Interviewer: What is the target?

Designer: RimP, a ribosome maturation factor from Synechococcales. The site is a helix and a neighbouring strand with an exposed backbone edge, plus nearby loops. All structures and binding effects here are computed, not measured.

Interviewer: The target sequence is: MAHPPLEPIEALASATAQSLGFLMESVVLHSHRAPQALIVAVRKGDGSDVNLDDCASFSQAFGEALETGELLTGAYVLEITSPGLGDVLQQDRDFRSFRGFPVCVRQRDAKGGEIQREGTLLGRDADAVELNLRGRIQRIPRSDVLEVRLTSPSA

The binder, a nanobody, starts as: EVQLQASGGGFVQPGGSLRLSCAASGYILSRFGTGWFRQAPGKEREFVSAIGSGSSSLTYYADSVKGRFTISRDNSKNTVYLQMNSLRAEDTATYYCAPLLFGFGGIIAIFSNYWGQGTQVTVSS

Structure prediction before any mutation:
């Protein structure tokens, strides 16, 4: 079985997303699976995750377009997802659940720019995110925190 | 925003049985079907089974589980079940449930952002 070029599928996903007010982040085709898996990541224009009704609208429009254009042959599963949130800590539960994990904190510096700090997450309270930075405890005020993201340990 | 919660996993010997449960809101189950996935350590997630929304009786099974697993729904309890019989070592995985739609031409559109922590099934010889 010949693999279809991914570029037409990506273009169709991007056009479909744009027509519904979404942004297409990525398309991955796992053509060796049985059934094949076509994985499309979308987000809202503001960068937030799409909700379940948004996913349904996108999947219906994109699925119809895929079938009309005959861009894939054979059986496949269409998977709709939203990128990024599996590794971004937002709720208090996230900061409790990932205590002891390596994280990267993006924070505002005194001059209005951004800096990043990597360390082991100790938690978050009402006032600050707390990290262990090479044996030193650092507290980063919540008002300065832009994002906290899980990281992989360096090899 | 509401995640589907899988439960009912455990340790079982080969040939044994387990029933997994997927609890969701009535809103989710009336509008969306439910799919089961599994993921073993170090492997990519694998589709297992699906059932249609609301009163739909449409079901789908991966070839690896046909004849051994049965998916069903109890609308009065807002729960989807996966009855797993004749379990084998290769069924060992974390099992997740997620909302889905059956699409044009039999395509299953799956919405993976909505699954919870999953439930561990371990089949040990």

Numbering is sequential along each chain, with no antibody scheme. How do they meet?

Designer: The binder's CDR3 loop pairs its backbone with target Leu78 and Ile80, and its Phe111 lies against target Leu52, Cys55, Ala56, Ser59 and Ile80. CDR1 reaches the helix around target Asp53.

Interviewer: Each step alters the template, the best binder so far. Is Ile110Val likely to strengthen binding?

Designer: No, it is probably neutral, and the template stays. Ile110 touches target Val77 and joins the backbone pairing. Valine is one carbon shorter, but this variant's pose is too uncertain to interpret.

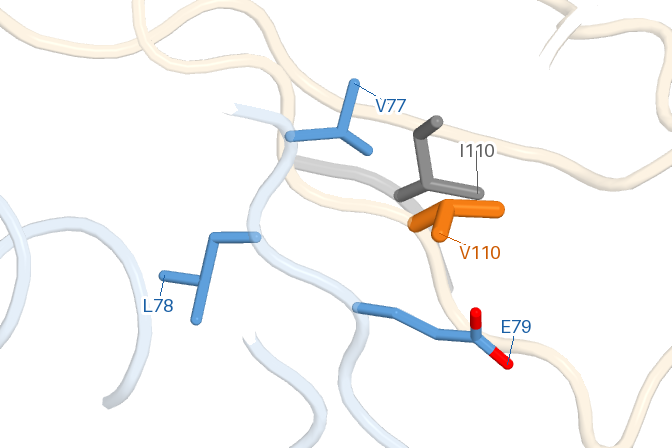
Ile110Val near target Val77, Leu78 and Glu79, with the old side chain gray, the new one orange and target residues blue. Each close-up shows one of several predicted models, with close polar atoms joined by dashes; only those that persist from model to model count as bonds in the text.

Interviewer: Does a variant with Ile108Met, Ser112Thr and Asn113Asp retain, exceed or fall short of the template's binding?

Designer: It is predicted to exceed it, and becomes the template. Met108 keeps the backbone bond to target Leu78 and adds contact with Val77. Asp113 hydrogen-bonds to target Thr81 and Ser82, whose hydroxyls suit a carboxylate. Thr112 loses serine's bonds to target Glu79 and Ile80. No single substitution can take the credit.

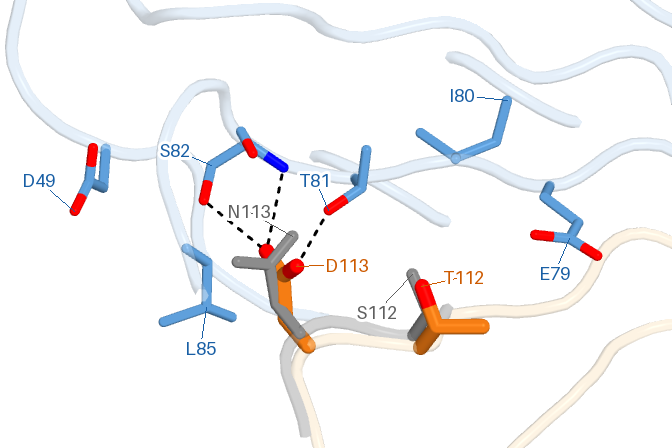
Asn113Asp and Ser112Thr beside target Glu79, Ile80, Thr81 and Ser82.

Interviewer: Do Phe104Gly, Met108Ile and Asp113Asn together reduce binding?

Designer: Yes, the predicted drop is large, with no reliable pose. Glycine removes a ring that rests on target Glu64, and the others undo recent substitutions, so the blame cannot be divided.

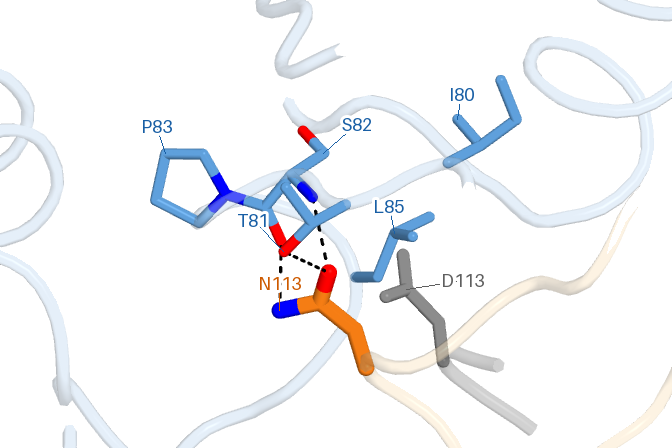
Asp113Asn near target Thr81, Ser82 and Leu85.

Interviewer: Does Ile110Val damage binding on this template?

Designer: It doesn't; modelled binding is stable, and the template stays. Valine keeps both backbone bonds and the contact with target Val77, but leaves Glu79. The pose shifts, and binder Thr112 meets target Glu79 and Ile80, perhaps compensating.

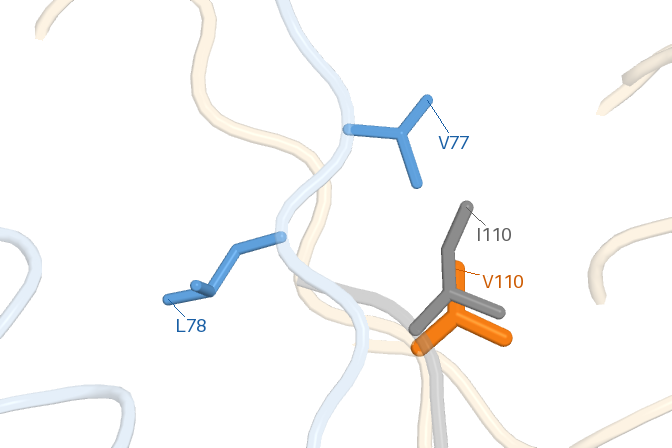
Ile110Val near target Val77 and Leu78, with the old binder laid onto the new pose.

Interviewer: Does Ala109Met weaken or strengthen the association?

Designer: Neither, in the prediction, so alanine stays. Both touch target Leu78, and methionine also reaches Ser59 and Gln60. Those polar neighbours may offer a greasy side chain little reward.

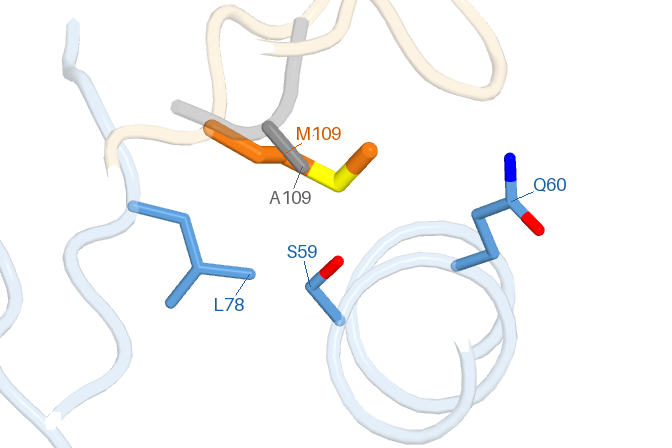
Ala109Met among target Ser59, Gln60 and Leu78.

Interviewer: With Phe104Gly, Thr112Ser and Asp113Asn, does the binder hold on as well as before?

Designer: No, it is expected to hold on less well. Ser112 regains hydrogen bonds along the target strand, but Asn113 loses the side-chain bond to target Ser82, and Gly104 leaves Glu64, only grazing Glu67. These losses may outweigh the gain.

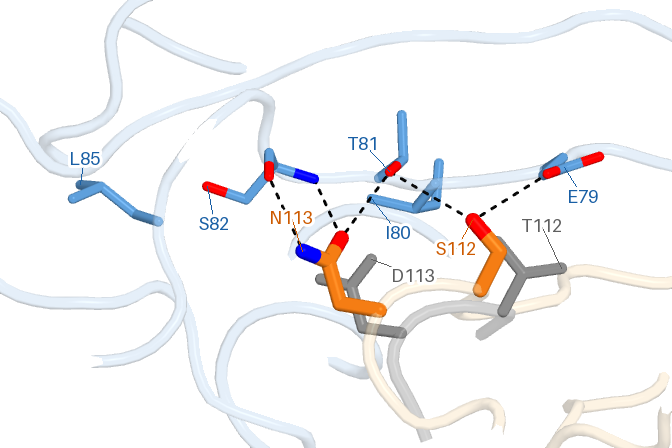
Asp113Asn and Thr112Ser beside target Glu79, Thr81 and Ser82.

Interviewer: Is Phe32Leu likely to strengthen binding?

Designer: No, it probably weakens it greatly, and no dependable pose emerges. Phe32 covers target Leu52 and Ala56. Leucine is hydrophobic too, so the ring's size or flatness seems to matter.

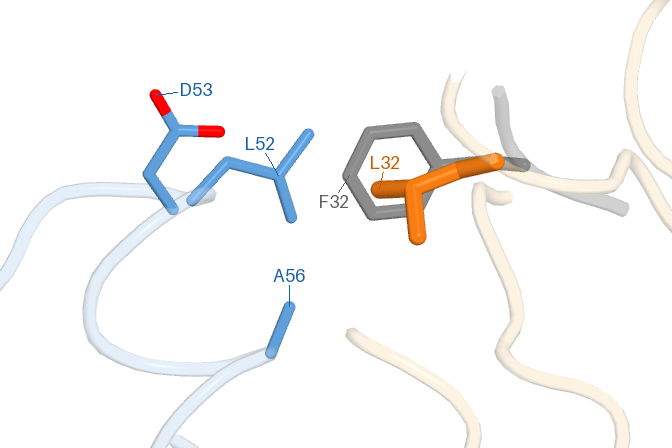
Phe32Leu near target Leu52, Asp53 and Ala56.

Interviewer: How does a variant with Gly54Ser, Phe104Gly and Asp113Asn compare with the template?

Designer: It falls far short in the prediction, and its placement is uncertain. Gly54, in CDR2, has no steady target contact to lose. Phe104Gly and Asp113Asn have now appeared in three poorer variants, but always together, so either could be responsible.

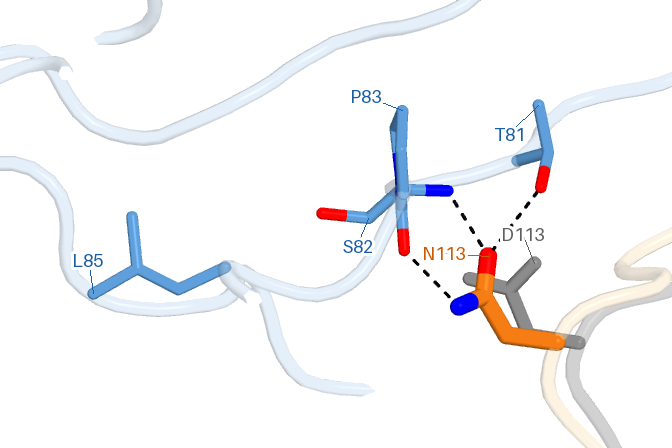
Asp113Asn beside target Thr81, Ser82 and Pro83.

Interviewer: Does Leu29Phe reduce binding?

Designer: No, it increases predicted binding and enters the template. Neither residue steadily touches the target, so the effect looks indirect, perhaps through the shape of CDR1. The pose shifts: binder Val2 and Tyr27 settle on target Leu52, and binder Phe47 on target Pro35, while Tyr27 loses its hydrogen bond to target Asp53.

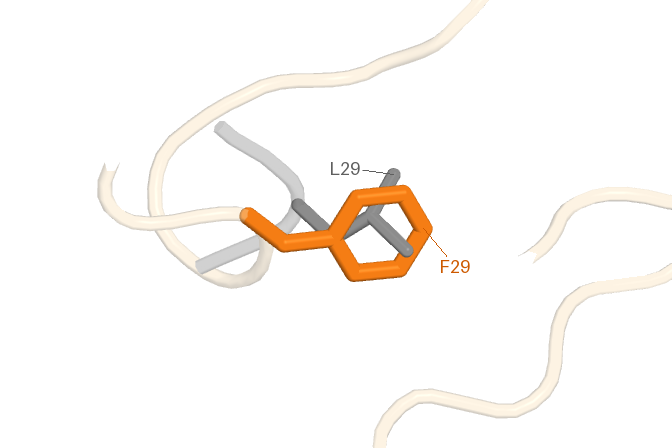
Leu29Phe, with the old binder laid onto the new pose and no target residue close enough to draw.

Interviewer: Does Ile110Tyr damage binding?

Designer: It does; computed binding suffers badly. Tyrosine keeps the backbone bonds and target Val77, but loses Glu79. The pose moves, and despite new contacts elsewhere, binder Val2, Phe104 and Met108 lose target Leu52, Glu64 and Val77, respectively. The ring may be too bulky for the original fit.

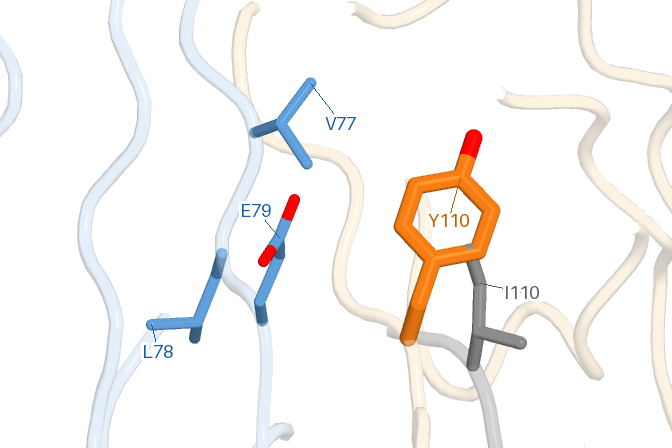
Ile110Tyr beside target Val77, Leu78 and Glu79.

Interviewer: Does Phe111Trp weaken or strengthen the association?

Designer: It weakens it sharply in the prediction, leaving no trustworthy pose. Phe111 sits between the target's helix and strand, and that largely hydrophobic space probably cannot take tryptophan's larger ring system.

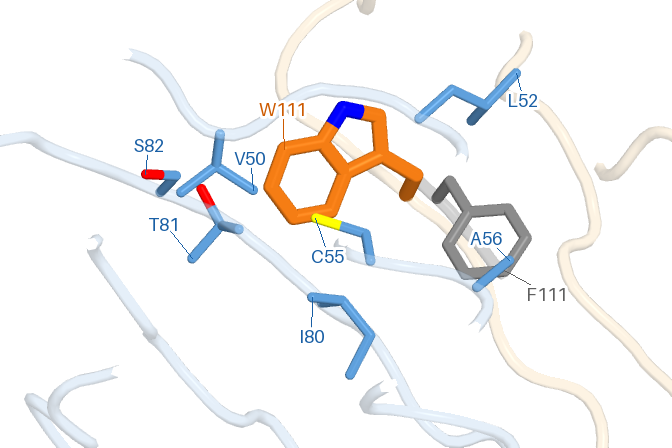
Phe111Trp among target Leu52, Cys55, Ala56 and Ile80.

Interviewer: With Phe104His, Ile110Tyr and Tyr114Thr, does the binder hold on as well?

Designer: No, its predicted grip is weaker. His104 hydrogen-bonds to target Glu67 but leaves Glu64, and Thr114 gives up tyrosine's packing and hydrogen bond at target Leu52. Tyr110 again comes with a shifted pose. The drop is smaller than with Ile110Tyr alone, though the contacts don't establish why.

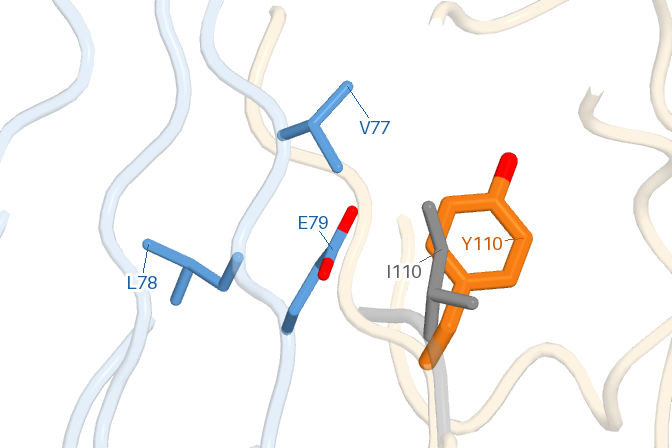
Ile110Tyr near target Val77, Leu78 and Glu79.

Interviewer: Are Arg31His, Leu101Val and Ala109Met likely to strengthen binding?

Designer: No, they probably weaken it greatly. Leu101 rests on target Ala56 and Gln60, whereas the shorter valine only brushes Ser59 and Gln60. That makes it a suspect, since position 31 has no steady contact here and Met109 was neutral earlier, but it isn't tested alone.

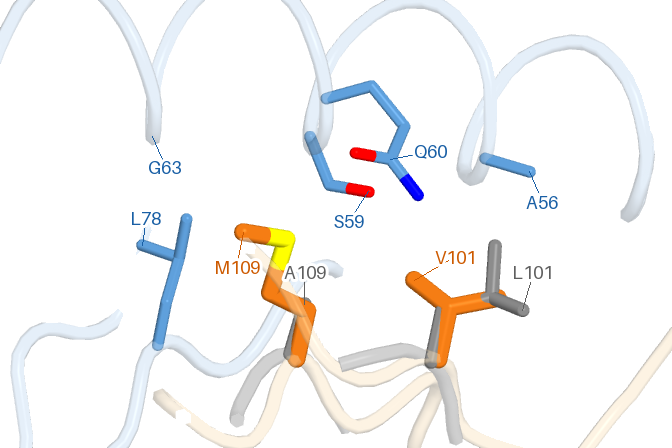
Ala109Met and Leu101Val near target Ala56, Ser59, Gln60 and Leu78.

Interviewer: Does a variant with Pro99Lys, Leu101Phe and Ile110Val retain the template's binding?

Designer: It is predicted to fall far short, with no credible pose. Lysine puts a charge where proline touches target Leu52, and phenylalanine may crowd the helix. Valine was tolerated before, which points toward those two.

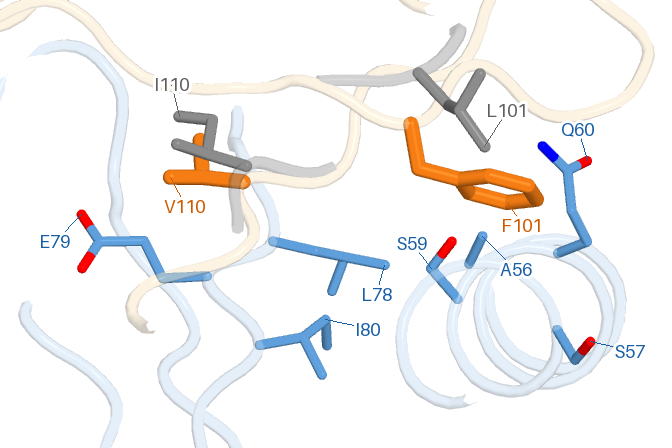
Leu101Phe and Ile110Val near target Ala56, Gln60 and Glu79, with the variant laid onto the earlier design's pose.

Interviewer: Do Phe32Tyr, Ile107Leu and Ile110Val reduce binding?

Designer: No, they increase modelled binding, giving a new template. Tyr32 keeps a ring on target Leu52 and Ala56 and adds a hydrogen bond to Asp53. Leu107 retains target Glu67, Tyr76 and Leu78 and adds Gly63. Val110 keeps the backbone bonds but loses its packing. The first two plausibly supply the gain, though neither is isolated.

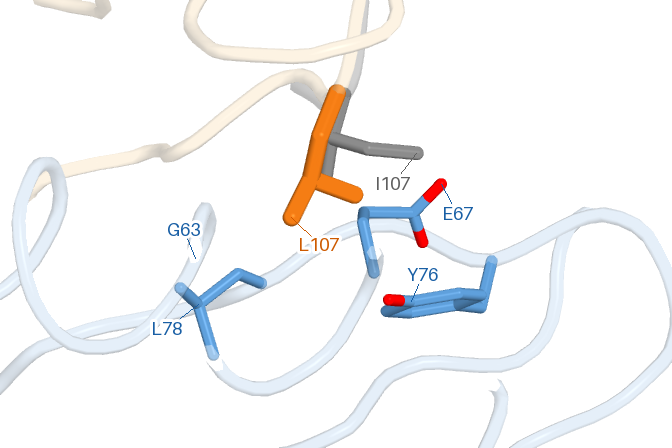
Ile107Leu among target Gly63, Glu67, Tyr76 and Leu78.

Interviewer: Do Pro99Tyr, Val110Arg and Phe111Trp damage binding?

Designer: They do; predicted binding suffers severely, and the pose is unresolved. All three put larger side chains at the interface, and Phe111Trp was harmful by itself, so little can be said about the others.

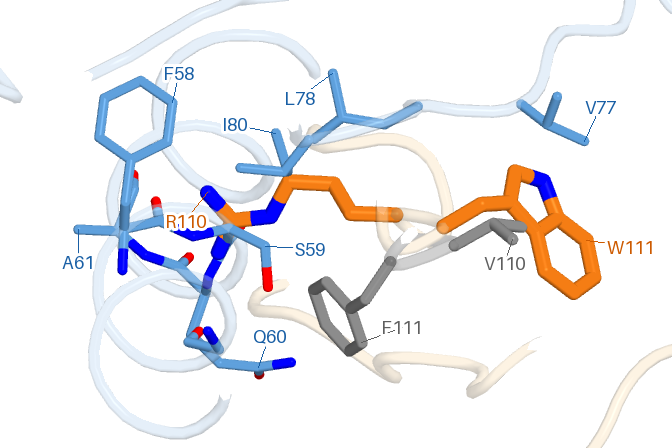
Phe111Trp and Val110Arg near target Ala56, Val77 and Ile80, with the variant laid onto the earlier design's pose.

Interviewer: Which design is best overall?

Designer: The one carrying Leu29Phe, Phe32Tyr, Ile107Leu, Ile108Met, Ile110Val, Ser112Thr and Asn113Asp. It is predicted to bind far better than the start, with a confidently modelled interface in which Asp113 also forms a salt bridge with target Arg93.

Its sequence is: EVQLQASGGGFVQPGGSLRLSCAASGYIFSRYGTGWFRQAPGKEREFVSAIGSGSSSLTYYADSVKGRFTISRDNSKNTVYLQMNSLRAEDTATYYCAPLLFGFGGLMAVFTDYWGQGTQVTVSS

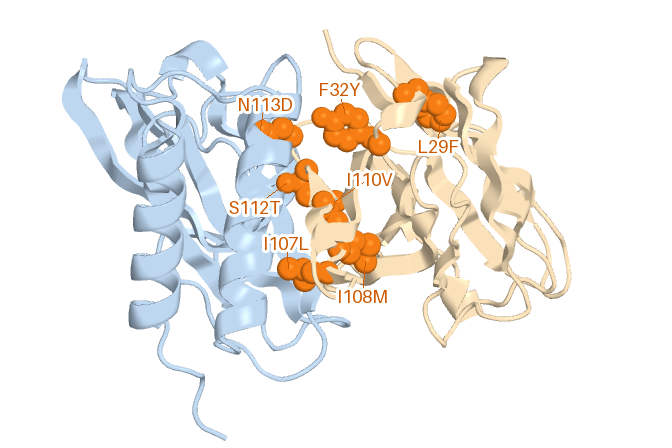
The whole final complex, target pale blue and binder pale orange, with side chains that differ from the start as orange spheres.

Interviewer: So what does this target want from a binder?

Designer: The predictions favor CDR3 backbone pairing with target Leu78 and Ile80, with valine or isoleucine at binder position 110 and phenylalanine at 111. They favor covering target Leu52 with binder Pro99, Tyr114 and an aromatic ring at 32, and supporting that region indirectly with Phe29. On evidence from combined substitutions, they also favor binder Tyr32 by target Asp53, Asp113 by target Thr81, Ser82 and Arg93, and hydrophobic side chains at binder 101, 104, 107 and 108.

They argue against bulkier rings at 110 or 111, losing the ring at 32, and, less certainly, replacing Pro99 or Leu101.